Engineer: The target is a dCMP deaminase family protein, and the binder is a nanobody, numbered sequentially along its chain.

Target: MRSKDPQTQVGSVIVDENHRIVSLGYNGMPRGIDDDNLPWGHGEGLDSKYLYVCHAEFNAVLNVRSGASIEGCTIYSTLFPCNECAKAIIQSGIKEVVYDSDKYADSITTIASKRLFDLAGVKYRQYKGRRPYIQYK

Starting nanobody: EVQLVESGGGLVQPGGSLRLSCAASGGTSFFDIMGWFRQAPGKEREFVAAIFMNVDARAYADSVKGRFTISADNSKNTAYLQMNSLKPEDTAVYYCAKLNSSGGLDWGQGTLVTVSS

Predicted starting complex, target first:
């Protein structure tokens, strides 16, 4: 584990039809849970921290400000959403997913996500736009 | 390392206008998000505005909606904050920020905006 910072490898941004940023999500523990309160750290099974961390897409959907609507919005994600996040995306009414990487395209969870999106009519596409800072230092 | 070069602060009378600029260089991130926070003496740093430059999407704090406009010039990797109808309550040090690959923020040095008659 390189960092306890839950924002490592974030995440997701939700944008509405009027080009407003509605929500930003990052990987992290649920509200009120401090990483340091886990008594066994990062072992295997129930001791694995990864059973407890919320994914960026899930947090983006849940971080929507009171009164804001994400029906019809687009979610931008660094990775193709996993199957649990795909369910949250569908239930929220998001109509399009734009991802940077489908690094785990052969995983069961990614295949399931694509099937869910196809069945629900949620579009998905890889981001092909301009990438800032494409320079080696 | 991302470097953020801010400009545009100063003294202005109530009702006046200022334009802040922030040019970013270095670093890499899929999300090209830049924005401003501000900190008045004795207060916590607070969000002002942000722009998701990839798709020209914007967010504003409620206290500045309708008065401030954030924009960008992607060819210069620069964000701008046009501040109109300035009030004494807008007096603060304004910090440019850019989302980094860890999900945190890289900060500029800050520029003072003073709104006083």
């Amino acid at each position: 584990m390189r960092s306890k910072d839950p924002q490592t490898q974030v995440g997701s941004v939700i944008v509405d039809e009027n080009h407003r940023i509605v929500s930003l999500g990052y990987n992290g523990m649920p509200r009120g849970i401090d990483d340091d309160n886990l008594p066994w750290g990062h072992g295997e099974g129930l001791d694995s921290k990864y059973l407890y961390v919320c994914h960026a897409e899930f947090n983006a959907v849940l971080n929507v400000r009171s009164g804001a609507s994400i029906e019809g919005c687009t979610i931008y994600s660094t990775l193709f959403p996993c199957n649990e996040c795909a369910k949250a995306i569908i239930q929220s009414g998001i109509k399009e997913v734009v991802y940077d990487s489908d690094k785990y395209a052969d995983s069961i969870t990614t295949i399931a996500s694509k099937r869910l999106f196809d069945l629900a009519g949620v579009k998905y596409r890889q981001y092909k736009g301009r990438r800032p800072y494409i320079q080696y230092k | 390392e991302v470097q953020l070069v801010e400009s545009g602060g100063g003294l202005v009378q109530p009702g006046g206008s200022l334009r802040l600029s922030c040019a970013a260089s270095g670093g890499t991130s899929f999300f090209d998000i830049m924005g401003w926070f501000r900190q008045a003496p004795g207060k916590e740093r607070e969000f002002v505005a942000a722009i998701f430059m990839n798709v020209d999407a914007r967010a504003y704090a409620d206290s500045v909606k309708g008065r401030f406009t954030i924009s960008a010039d992607n060819s210069k990797n620069t964000a701008y904050l046009q501040m109109n109808s300035l009030k004494p309550e807008d007096t603060a040090v304004y910090y440019c920020a850019k989302l980094n690959s860890s999900g945190g923020l890289d900060w500029g040095q800050g520029t003072l905006v003073t709104v006083s008659s």

Where is the site?

Analyst: It spans target strand residues including V13, V15, Y26 and Y76, and loop residues including H19, I21, T78, D100 and Y127. Every structure and every gain, loss or tie here is computed rather than measured. Each mutant is compared with its parent, the best design so far.

Engineer: What do V55I and R58T do in CDR2?

Analyst: Computed binding is essentially unchanged. I55 keeps target Y76, reaches V15 and makes a backbone hydrogen bond to H19. T58 preserves the main-chain bonds to target H19 and I21. The pose shifts, and binder A59 leaves target I21. The parent stays.

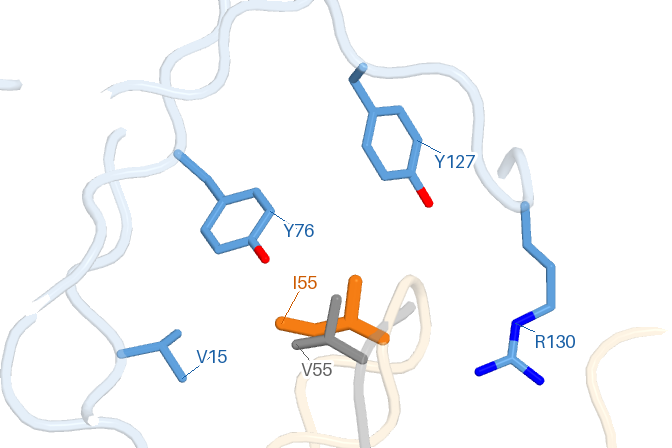
V55I near target V15, Y76, Y127 and R130, with the old side chain gray, the new one orange and target residues blue. The close-ups each come from a single predicted structure, whose polar contacts are dashed; a bond that most other predictions lack is treated as absent in the text.

Engineer: And N54I in CDR2 with S102Q in CDR3?

Analyst: The pair is predicted to weaken binding and is dropped. I54 still touches target Y127 but loses asparagine's hydrogen bond to it, while Q102 only grazes target T8 and Q9. The lost bond may matter, but neither mutation is isolated.

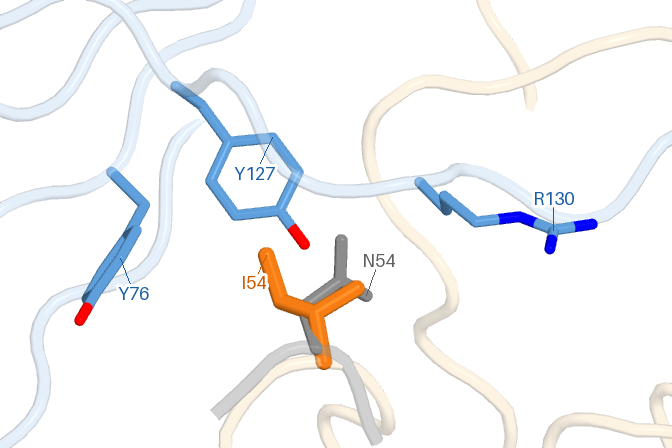
N54I with target Y76, Y127 and R130.

Engineer: What about T28L in CDR1 with A57H in CDR2?

Analyst: Predicted affinity is far lower, and no reliable pose emerges. In the parent, which stays, T28 only brushes target P132 and Y133, whereas A57 nestles against V15 and H19. Histidine may be too large there.

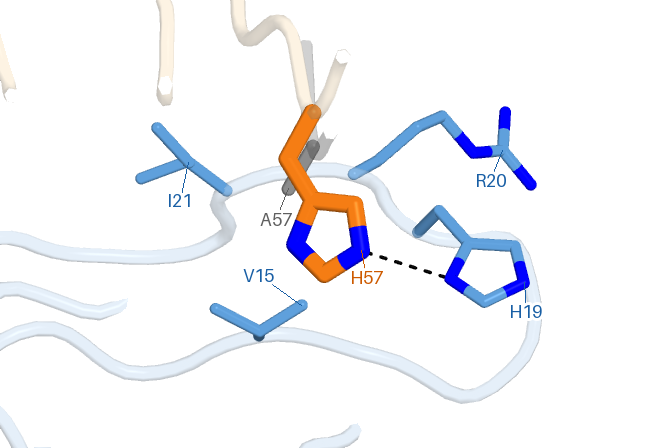
A57H with target V15, H19, R20 and I21.

Engineer: How do A57F and R58I fare?

Analyst: Computed binding goes down sharply, again without a trustworthy pose, so the pair is discarded. Both mutants put a ring at binder position 57, suggesting crowding beside target V15 and H19, though each carries a second mutation.

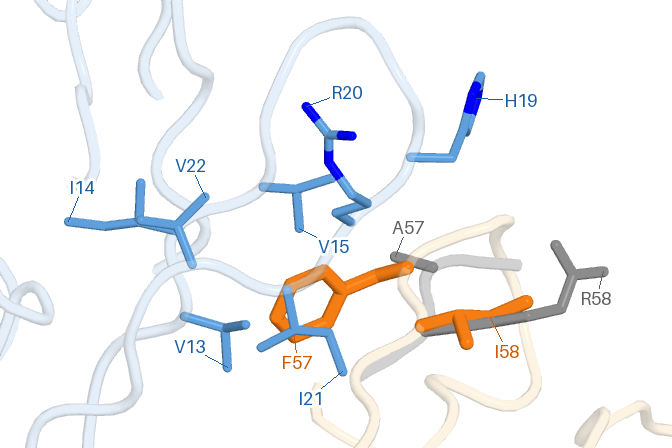
A57F and R58I laid onto the parent's pose, with target V13, I14, V15 and H19 through V22.

Engineer: And R58T alone?

Analyst: It is neutral in silico, and the parent stands. Arginine and threonine both bond to target H19 and I21 through the backbone, which probably explains why the side chain matters little.

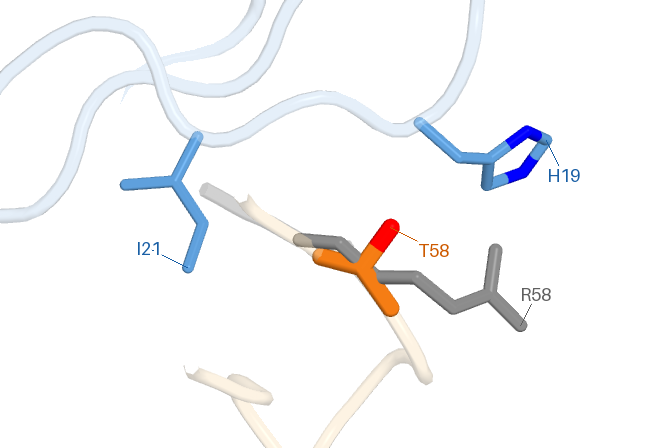
R58T with target H19 and I21.

Engineer: What happens with S29N and F31Y in CDR1?

Analyst: This mutant is predicted to bind more weakly and is set aside. N29 loses a faint touch on target P132. Y31 gains hydrogen bonds to the backbone of target S77 and T78 but gives up phenylalanine's contacts with S12 and V13. That may be a poor trade for nonpolar packing.

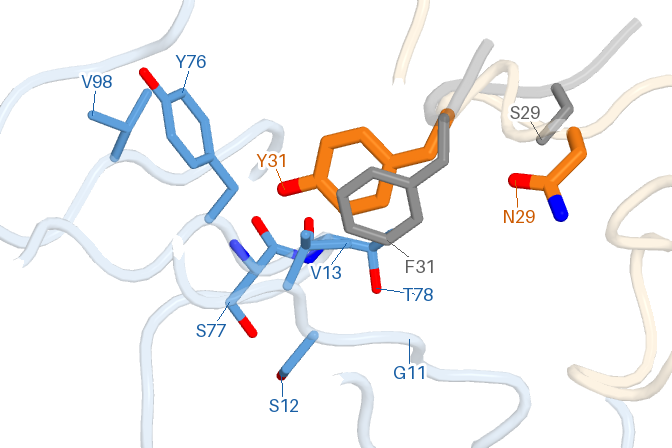
F31Y and S29N with target G11, S12, V13, Y76, S77, T78 and V98.

Engineer: What about R58T with L99R in CDR3?

Analyst: Computed binding goes up, making this the parent. L99 has no stable contact, but R99 lies against target Y26, and arginine suits aromatic rings. As the pose shifts, binder F31 trades target Y76, S77 and T78 for Y26, while binder F30 picks up Y76 and S77. Since R58T alone is neutral, L99R is the likely cause.

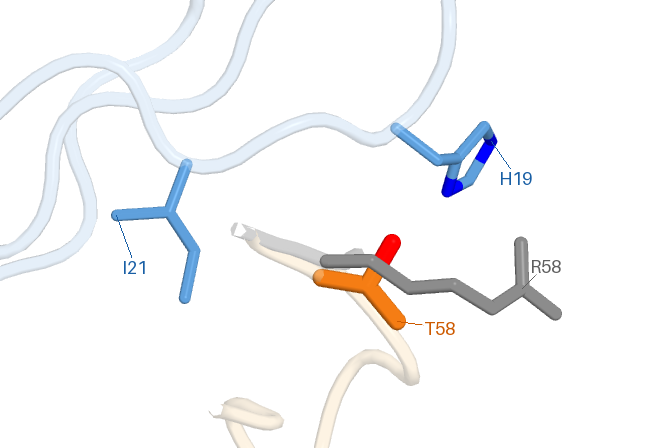
R58T with target H19 and I21.

Engineer: And F52L in CDR2 with R99K?

Analyst: The mutant underperforms in silico, so F52 and R99 remain. L52 holds target V13 and Y76 but loses I21, while K99 still meets Y26. The pose moves, taking binder F30 off target Y76, S77 and T78. Leucine's shorter reach or the loss of arginine's flat tip could be responsible.

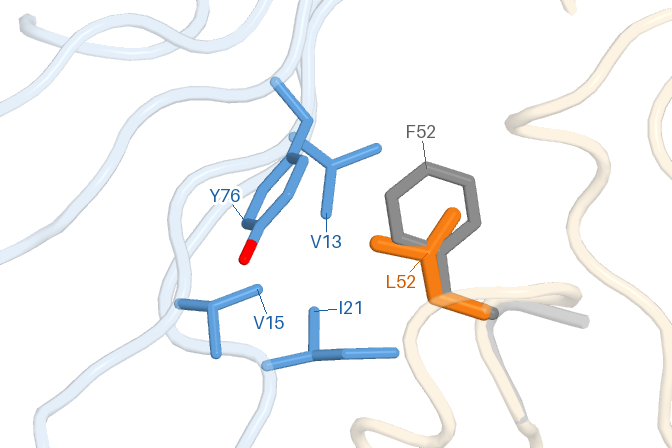
F52L with target V13, V15, I21 and Y76.

Engineer: What does N54L do?

Analyst: It is predicted to strengthen binding and is carried forward. L54 gives up a backbone hydrogen bond to target Y127 but touches both that tyrosine and Y76. Binder F30 also gains target Y99, and binder F52 gains V15. Bridging the tyrosines may be what counts: isoleucine, in a different background, reaches only Y127.

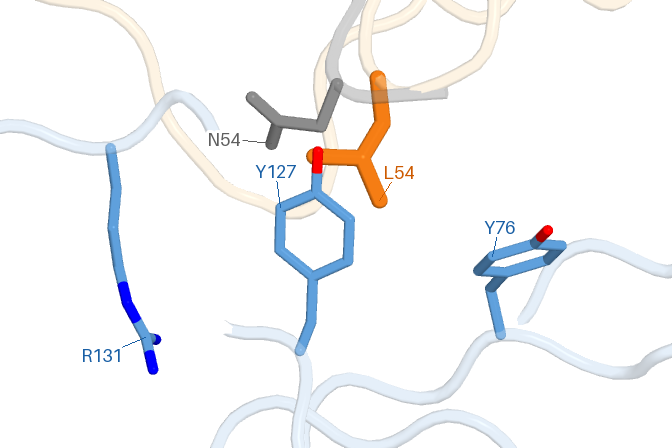
N54L with target Y76, Y127 and R131.

Engineer: How about F31L with G104R in CDR3?

Analyst: Predicted affinity is higher, and both mutations enter the parent. L31 keeps target G11, S12 and V13 and exchanges Y26 for Y76 and T78. Binder R99 rests on Y26, and binder S101 gains a main-chain bond to target G11. Like glycine before it, R104 has no lasting contact. A better leucine fit is plausible, but the credit cannot be divided.

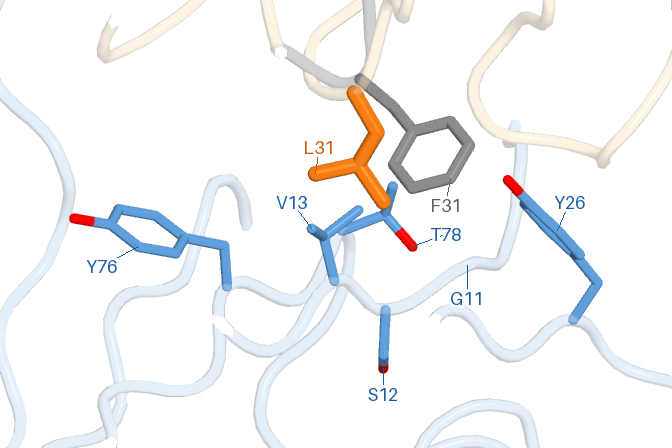
F31L with target G11, S12, V13, Y26, Y76 and T78.

Engineer: And I33L in CDR1 with A50F in CDR2?

Analyst: Computed binding holds level, so neither is kept. L33 meets target L24 as isoleucine does, and F50, despite its bulk, only skims target I21, like alanine.

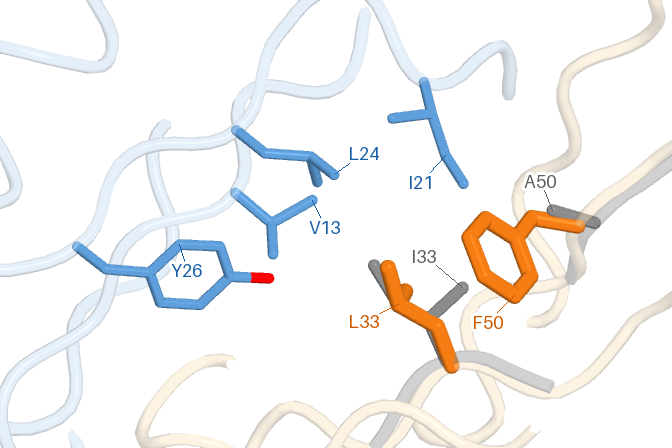
I33L and A50F with target V13, I21, L24 and Y26.

Engineer: What about V55I by itself?

Analyst: Predicted affinity is about the same, and valine stays. The longer side chain adds target V15 to its contact with Y76, without evident benefit.

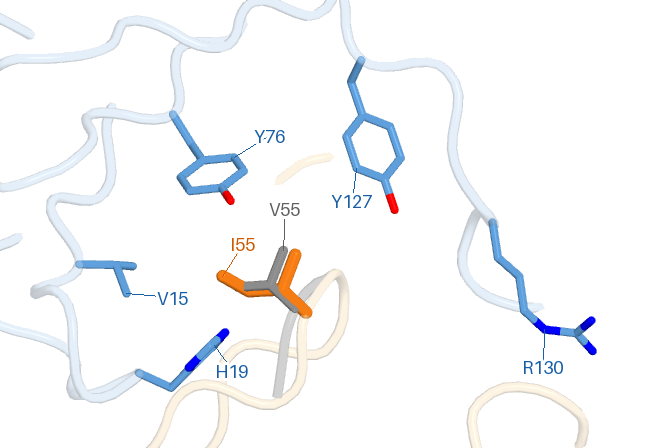
V55I with target V15, H19, Y76, Y127 and R130.

Engineer: And I33L on its own?

Analyst: It ties with the parent in silico and is not adopted. Either isomer covers target L24, so branching seems unimportant here. Binder T28 gains a hydrogen bond to the backbone of target P132, to no apparent effect.

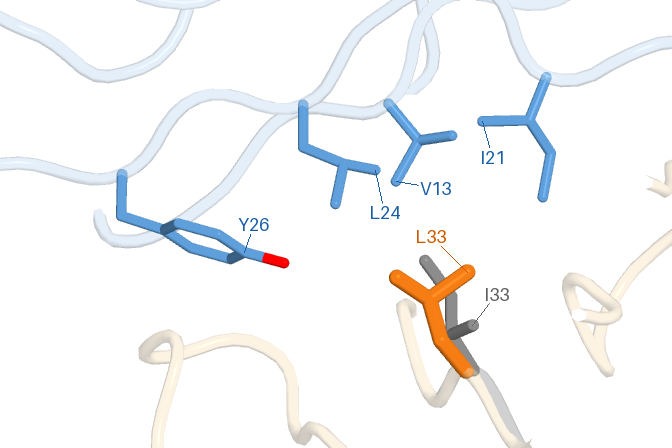
I33L with target V13, I21, L24 and Y26.

Engineer: What comes of V55W with T58Q?

Analyst: Computed binding hardly moves, and the parent is retained. W55 extends from target Y76 to V98 and Y127, and Q58 keeps the backbone pairing. However, binder L54 loses target Y76, and binder S101 loses its bond to G11, so gains and losses may cancel.

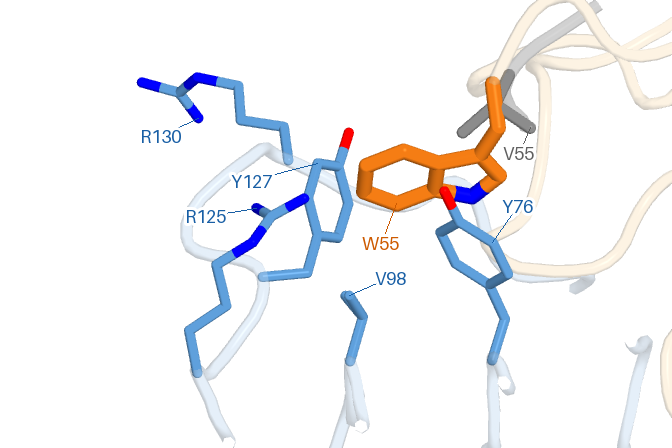
V55W with target Y76, V98, R125, Y127 and R130.

Engineer: How do F30D in CDR1 and G103S in CDR3 compare?

Analyst: Predicted affinity is lower, so both are dropped. F30 lies against target S77, T78, Y99, D100 and Y127. Aspartate loses that packing and puts a negative charge near target D100. This probably outweighs S103's closer contact with target Y26.

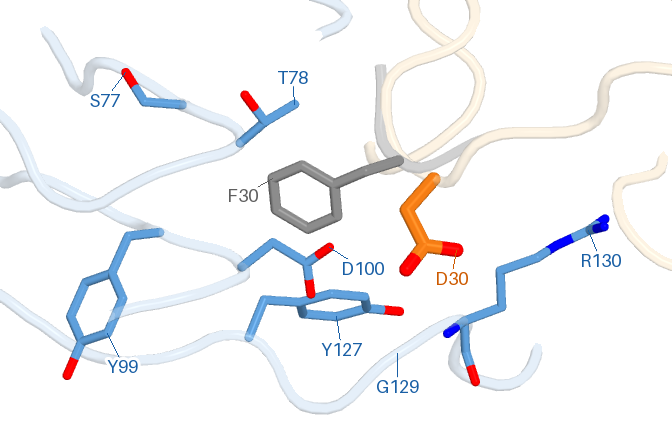
F30D with target S77, T78, Y99, D100, Y127, G129 and R130.

Engineer: And D56S in CDR2?

Analyst: It makes no real difference to computed binding, and D56 stays. Both residues merely brush target H19, leaving little to gain or lose.

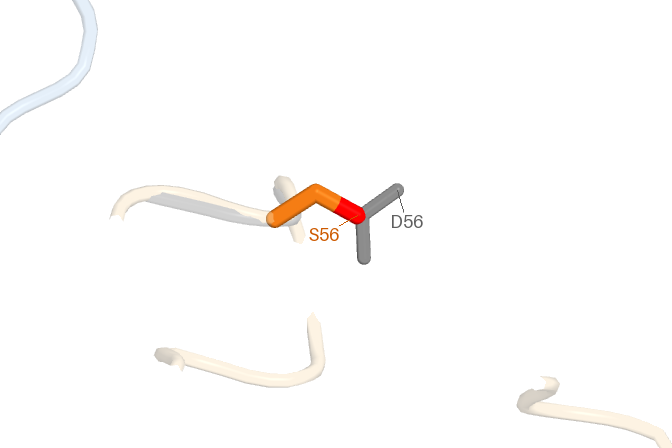
Close-up of D56S, with no target residue near enough to draw.

Engineer: Which design is best overall?

Analyst: The one carrying F31L, N54L, R58T, L99R and G104R. It is predicted to bind far more tightly than the starting nanobody, with a confidently modelled interface.

Its sequence: EVQLVESGGGLVQPGGSLRLSCAASGGTSFLDIMGWFRQAPGKEREFVAAIFMLVDATAYADSVKGRFTISADNSKNTAYLQMNSLKPEDTAVYYCAKRNSSGRLDWGQGTLVTVSS

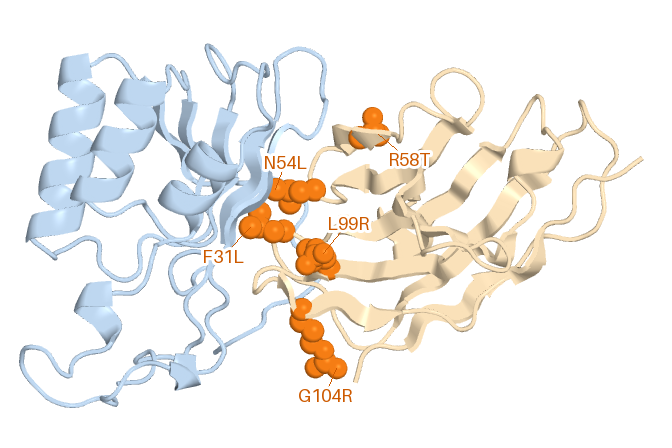
The whole final complex, with the target pale blue, the binder pale orange and side chains that differ from the start as orange spheres.

Engineer: So what does this target want from a binder?

Analyst: The predictions favor nonpolar coverage of the strands and nearby tyrosines. That means binder F30 against target T78, Y99 and Y127, leucine at binder 31 over target G11 through V13, binder F52 across target V13, V15, I21 and Y76, and leucine at binder 54 bridging target Y76 and Y127. They also favor arginine at binder 99 against target Y26.

Backbone bonds join binder 58 to target H19 and I21, and binder 101 to target G11. Position 58 accepts arginine, threonine or glutamine, and swaps at binder 33, 55 and 56 change little.

The cautions come from paired mutations, so they are less certain: keep binder 57 small, and avoid an acid at 30 near target D100, tyrosine at 31 or a smaller residue at 52. Extra contacts alone do not reliably raise predicted affinity.